The target is a GDSL-type esterase/lipase family protein from Streptomyces mirabilis.

Target sequence: MVRGEGRPAFRAGRSRPGGVEAVVVLLGLNDIGFSETDEQPTYKPAPVVEADELIDGYRELIRQARGRGLRAIGATLLPFGGSDHWGERAAKVSREVNGWILGAGEWDAVVDLNGVLADPEDPDRLRGVYDFGDHLHPNDAGYEVMAEEVAGCF

Starting nanobody, numbered sequentially along its chain: QVQLQESGGGLVQAGGSLRLSCTASGRTFSIITMGWFRQAPGKDREFVAAINWYDGTTDNAGSVKGRFTISRDNAKNTVYLQMNSLKPEDTAVYYCAASRGYNLRDPDFKVYWGQGTQVTVSS

Every structure and binding effect here is computed, not measured.

## Arg100Ser and Asn103Arg

Is the Arg100Ser and Asn103Arg variant a weaker or stronger partner for the target? Stronger, the prediction says. In the binder's CDR3 loop, Ser100 gives up arginine's salt bridge to target Glu149 and hydrogen bond to Gly152, but keeps the backbone pairing with target Val110. Binder Ser30 gains a backbone hydrogen bond to target Glu149, so the smaller residue may let CDR1 settle closer. Position 103 makes no steady contact before or after, though the edits' effects can't be separated. Both carry forward.

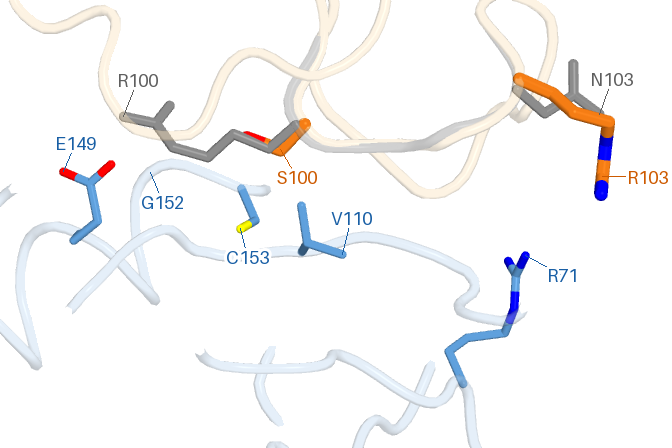
Arg100Ser and Asn103Arg, with old side chains gray, new ones orange, and target residues including Val110 and Glu149 blue. The close-ups each come from a single predicted structure, whose polar contacts are dashed; the description keeps to bonds found in a majority of the models.

## Tyr54Ser and Ser100Arg

Is binding gained or reduced with Tyr54Ser and Ser100Arg? Predicted binding is reduced against the best design so far. In CDR2, Tyr54 rests against target Leu102, whereas the smaller serine touches Gly103. Arg100 recovers its old contacts, and binder Ser30 loses its new backbone bond. A restored salt bridge evidently guarantees nothing, and neither edit is kept.

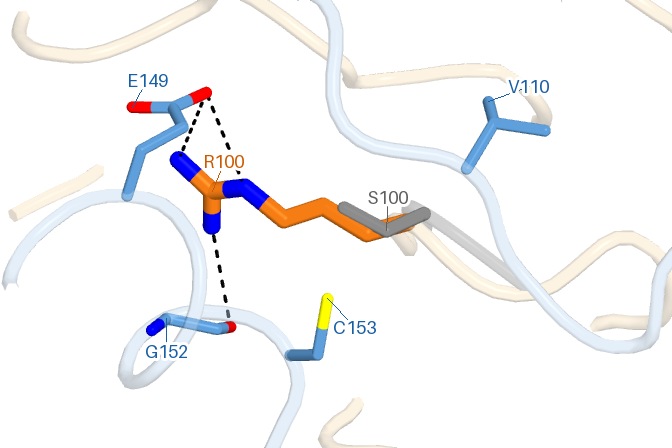
Ser100Arg beside target Val110, Glu149, Gly152 and Cys153.

## Ser30Met and Gly101Lys

Is this binder improved by Ser30Met and Gly101Lys? It appears not; predicted binding worsens sharply. Binder Ser30 hydrogen-bonds to target Asp112 and Glu149, while Gly101 in CDR3 only grazes target Asp108 and Ala109. The variant has no reliable modelled placement, so a lost hydroxyl and crowding are only possible explanations. Both edits are dropped.

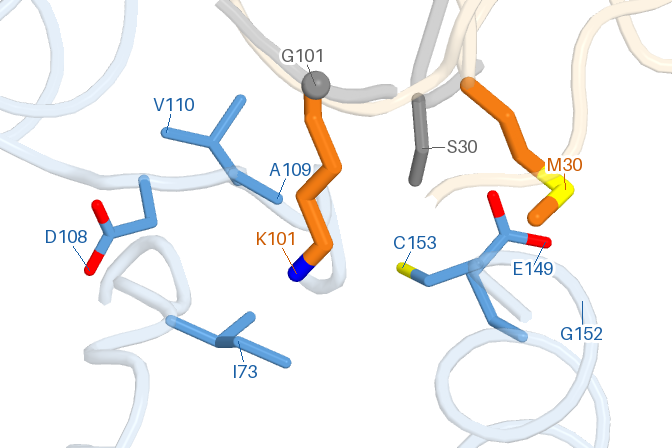
Ser30Met and Gly101Lys laid onto the earlier pose, near target Asp108, Ala109 and Glu149.

## Tyr54Leu and Phe109Tyr

Do Tyr54Leu and Phe109Tyr make a weaker or stronger partner? Far weaker, by prediction. Phe109 in CDR3 nestles among target Arg71, Ile73, Asp108, Ala109 and Phe154, where an added hydroxyl may be hard to bury. Leucine also replaces the ring that meets target Leu102. With no dependable pose, the new contacts are unknown, and the pair is discarded.

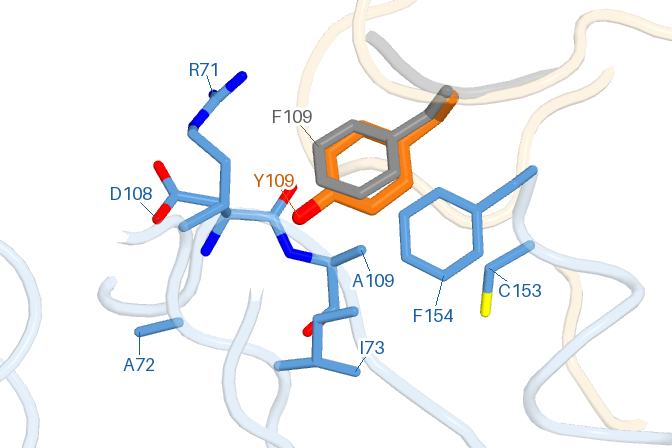
Phe109Tyr laid onto the earlier pose, among target Arg71, Ile73 and Phe154.

## Tyr54Lys and Phe109His

Is binding gained or reduced with Tyr54Lys and Phe109His? Greatly reduced, the calculation suggests. Again the binder can't be placed with confidence. Both edits put more polar groups where aromatic rings meet greasy target residues, Leu102 for position 54 and Ile73 and Phe154 for 109, which plausibly suits them poorly. Neither stays.

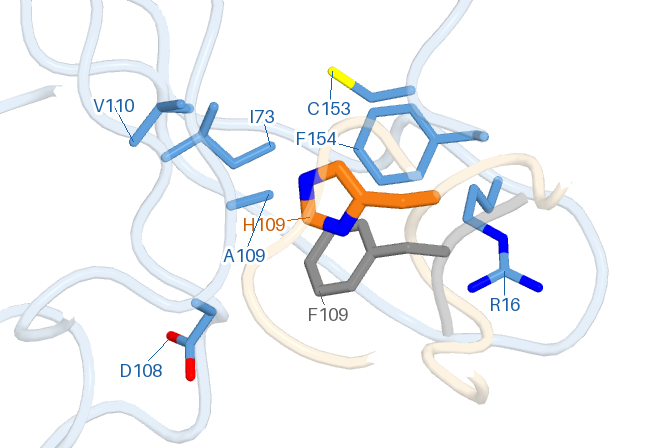
Phe109His laid onto the earlier pose, near target Ile73, Ala109 and Phe154.

## Phe29Leu and Ser100Arg

Is this binder improved by Phe29Leu and Ser100Arg? It appears not; computed binding worsens. In CDR1, leucine touches target Gly115 and Val116 just as phenylalanine does, though a flat ring may cover that helix better. Arg100 again reaches target Glu149 while binder Ser30 loses its backbone bond there. The best design so far stands.

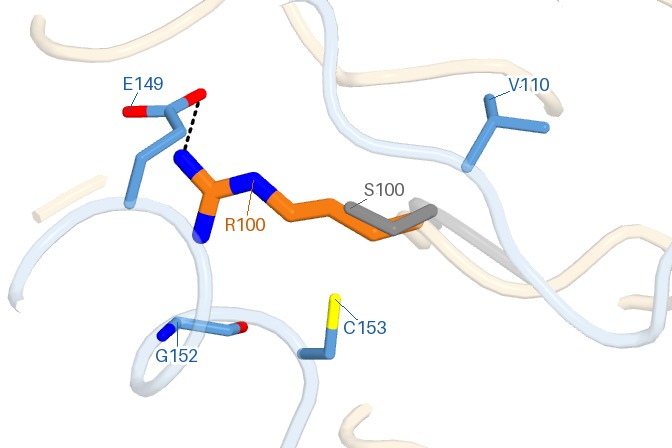
Ser100Arg with target Val110, Glu149, Gly152 and Cys153.

## Ser30Ile and Ser100Trp

Is the Ser30Ile and Ser100Trp variant a weaker or stronger partner? Much weaker, according to the prediction. Both serines lie against the target's backbone, Ser30 bonding to Asp112 and Ser100 to Val110. Bulky replacements may block that close approach, but no trustworthy pose emerges to confirm it. The serines remain.

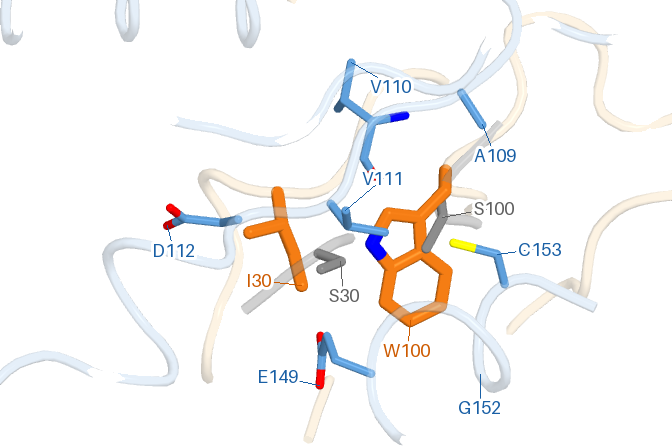
Ser100Trp and Ser30Ile near target Val110, Asp112 and Glu149.

## Arg27Tyr and Asp106Glu

Is binding gained or reduced with Arg27Tyr and Asp106Glu? Modelled binding falls steeply. In CDR1, Tyr27 merely leans on target Glu149, where arginine forms a salt bridge. In CDR3, Glu106 loses aspartate's bridge to target Arg71 despite having the same charge, suggesting that length matters. Binder Ser30 also lets go of target Val111 and Asp112. Extra packing by binder Phe109 doesn't compensate, and both edits go.

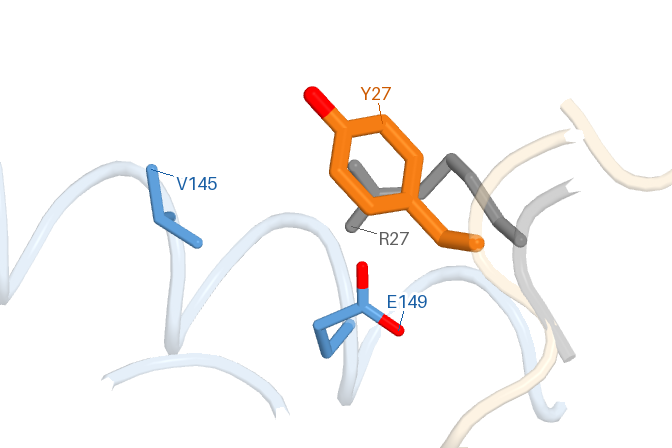
Arg27Tyr beside target Val145 and Glu149.

## Tyr54Val and Asp55Phe

Is this binder improved by Tyr54Val and Asp55Phe? It appears not; expected binding is far worse. The original CDR2 residues lie against target Leu102 and Gly103. Valine may be too short and phenylalanine too bulky, although the pose is too uncertain to tell. Neither is adopted.

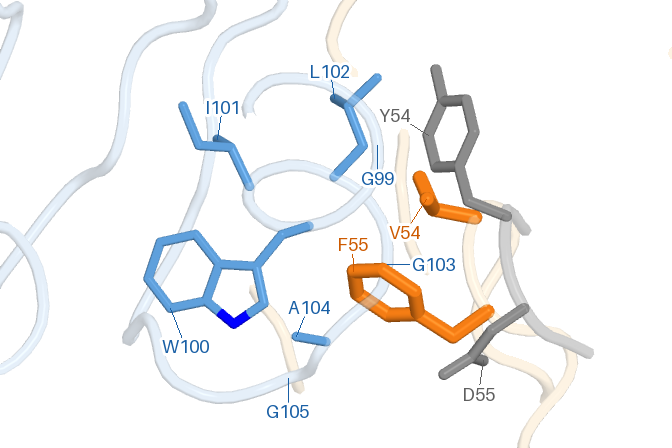
Tyr54Val and Asp55Phe laid onto the earlier pose, by target Leu102 and Gly103.

## Phe29Met and Lys110His

Do Phe29Met and Lys110His make a weaker or stronger partner? Far weaker, as computed. Met29 still touches target Gly115 and Val116, and His110 in CDR3 keeps the backbone pairing with target Cys153 and the contact with Phe154. Binder Ser30 loses its backbone bond to target Glu149, while binder Tyr102 and Phe109 gain packing. These modest shifts don't explain so large a drop. Both edits are set aside.

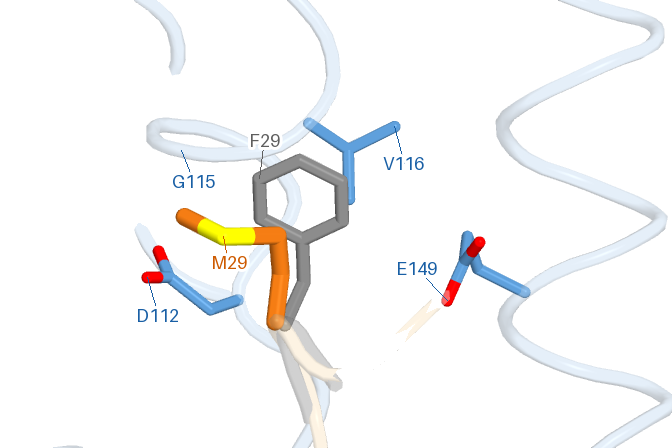
Phe29Met against target Asp112, Gly115 and Val116.

## Ser100Arg and Asp108Glu

Is binding gained or reduced with Ser100Arg and Asp108Glu? Reduced, the prediction says. The binder's Asp108, in CDR3, forms a salt bridge with target Arg71. The longer glutamate bridges to target Arg16 instead, while still touching Val20 and Arg71. Arg100 regains target Glu149 and Gly152. Either edit could be responsible, and neither is kept.

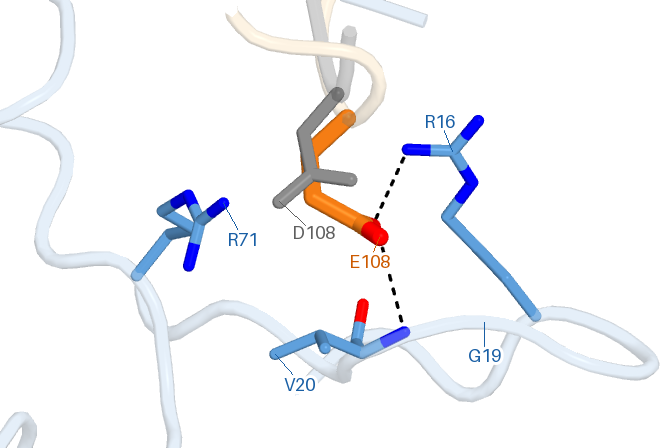
Asp108Glu among target Arg16, Val20 and Arg71.

## Ser100Arg and Asp108Gly

Is this binder improved by Ser100Arg and Asp108Gly? It appears not; predicted binding worsens. Glycine forfeits the salt bridge to target Arg71 and only brushes the surface, while Arg100 makes its familiar contacts. Every variant restoring that arginine has fared worse, which hints at a cost, though it always comes with another edit. This pair is dropped too.

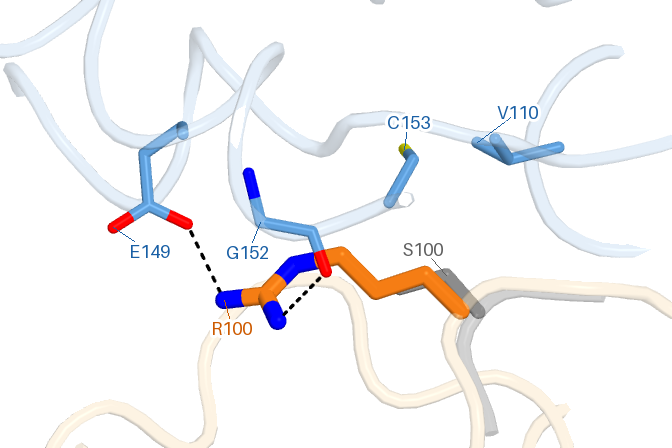
Ser100Arg next to target Val110, Glu149, Gly152 and Cys153.

## Tyr102Leu

Is the Tyr102Leu variant a weaker or stronger partner? Stronger, by prediction. This CDR3 leucine keeps tyrosine's contact with target Gly105 and its backbone pairing with target Asp108. Binder Tyr54 now also touches target Gly103, so a slimmer side chain may help CDR2 settle. Binder Ser30 loses its backbone bond to target Glu149, which suggests that bond is dispensable. Leu102 joins the best design so far.

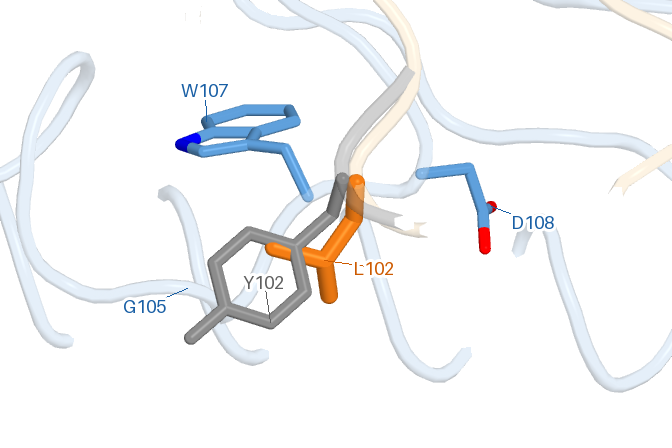
Tyr102Leu beside target Gly105, Trp107 and Asp108.

## Asp55Gln

Is binding gained or reduced with Asp55Gln? Neither; predicted binding is about the same. Aspartate hardly reaches target Gly103, whereas glutamine rests on it and hydrogen-bonds to the backbone of target Gly103 and Ala104. Those bonds may simply replace ones made with water. Asp55 stays.

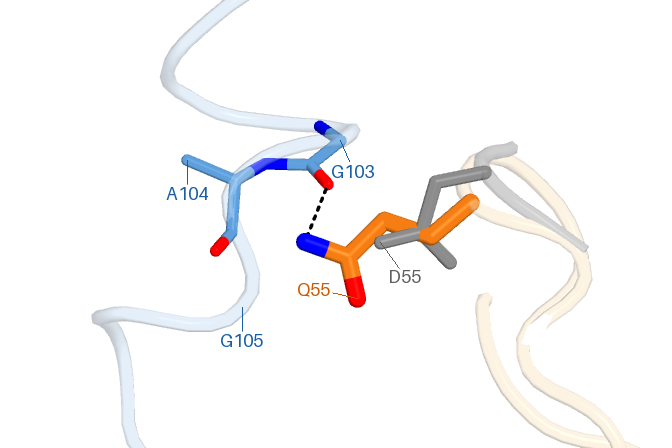
Asp55Gln near target Gly103, Ala104 and Gly105.

## Arg27Asn and Asp108Leu

Is this binder improved by Arg27Asn and Asp108Leu? It appears so; predicted binding strengthens. Asn27 holds target Glu149 with a hydrogen bond in place of a salt bridge. Leu108 gives up the bridge to target Arg71 and the contact with Val20, and tucks among target Arg14, Glu21, Arg71 and Phe154. The carbon stems of those charged residues, together with the ring, may offer leucine a good nonpolar surface. Neither edit is tried alone, and both are kept.

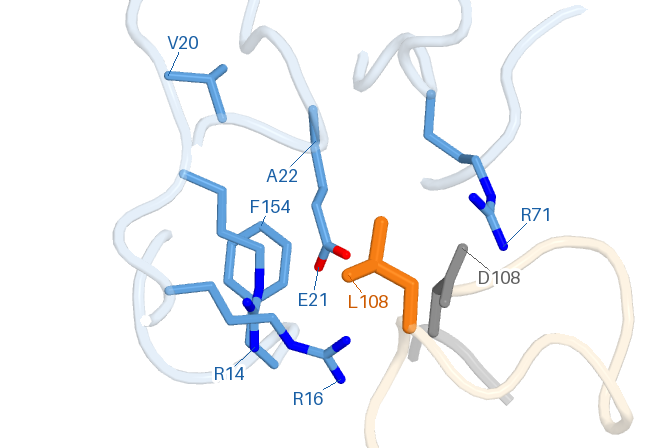
Asp108Leu among target Arg14, Glu21, Arg71 and Phe154.

## What this target wants

The best design overall carries Arg27Asn, Arg100Ser, Tyr102Leu, Asn103Arg and Asp108Leu, and is predicted to bind far better than the start, with a confidently modelled interface.

Final sequence: QVQLQESGGGLVQAGGSLRLSCTASGNTFSIITMGWFRQAPGKDREFVAAINWYDGTTDNAGSVKGRFTISRDNAKNTVYLQMNSLKPEDTAVYYCAASSGLRLRDPLFKVYWGQGTQVTVSS

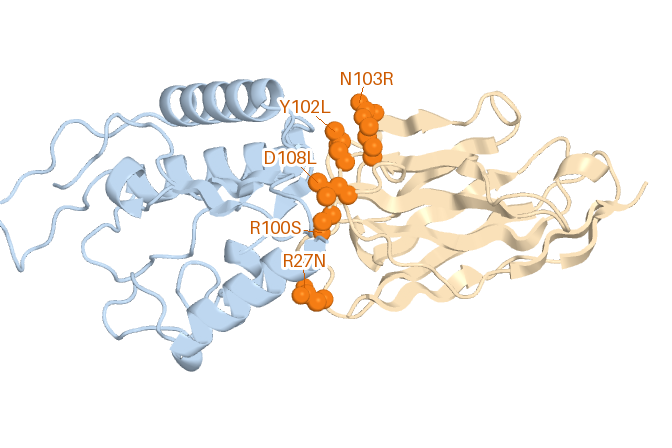
The final complex, with the target pale blue, the binder pale orange and the changed side chains as orange spheres.

The predictions favor a CDR3 whose backbone pairs with the target's, joining binder positions 100, 102 and 110 to target Val110, Asp108 and Cys153. Leucine is preferred to tyrosine at 102, the only gain traced to a single edit. Paired edits point to a small serine at 100, aspartate at 106 for target Arg71, and nonpolar Leu108 and Phe109 around target Phe154, with Lys110 retained. In the other binder loops, they favor aromatic rings at 29 and 54, serine at 30, and a hydrogen-bonding side chain at 27 for target Glu149.

The same predictions argue against bulk at binder positions 30, 100 and 101, a more polar ring at 109 and a longer acid at 106, although each appears only alongside another edit. Overall they seem to reward close fit more than added salt bridges or hydrogen bonds.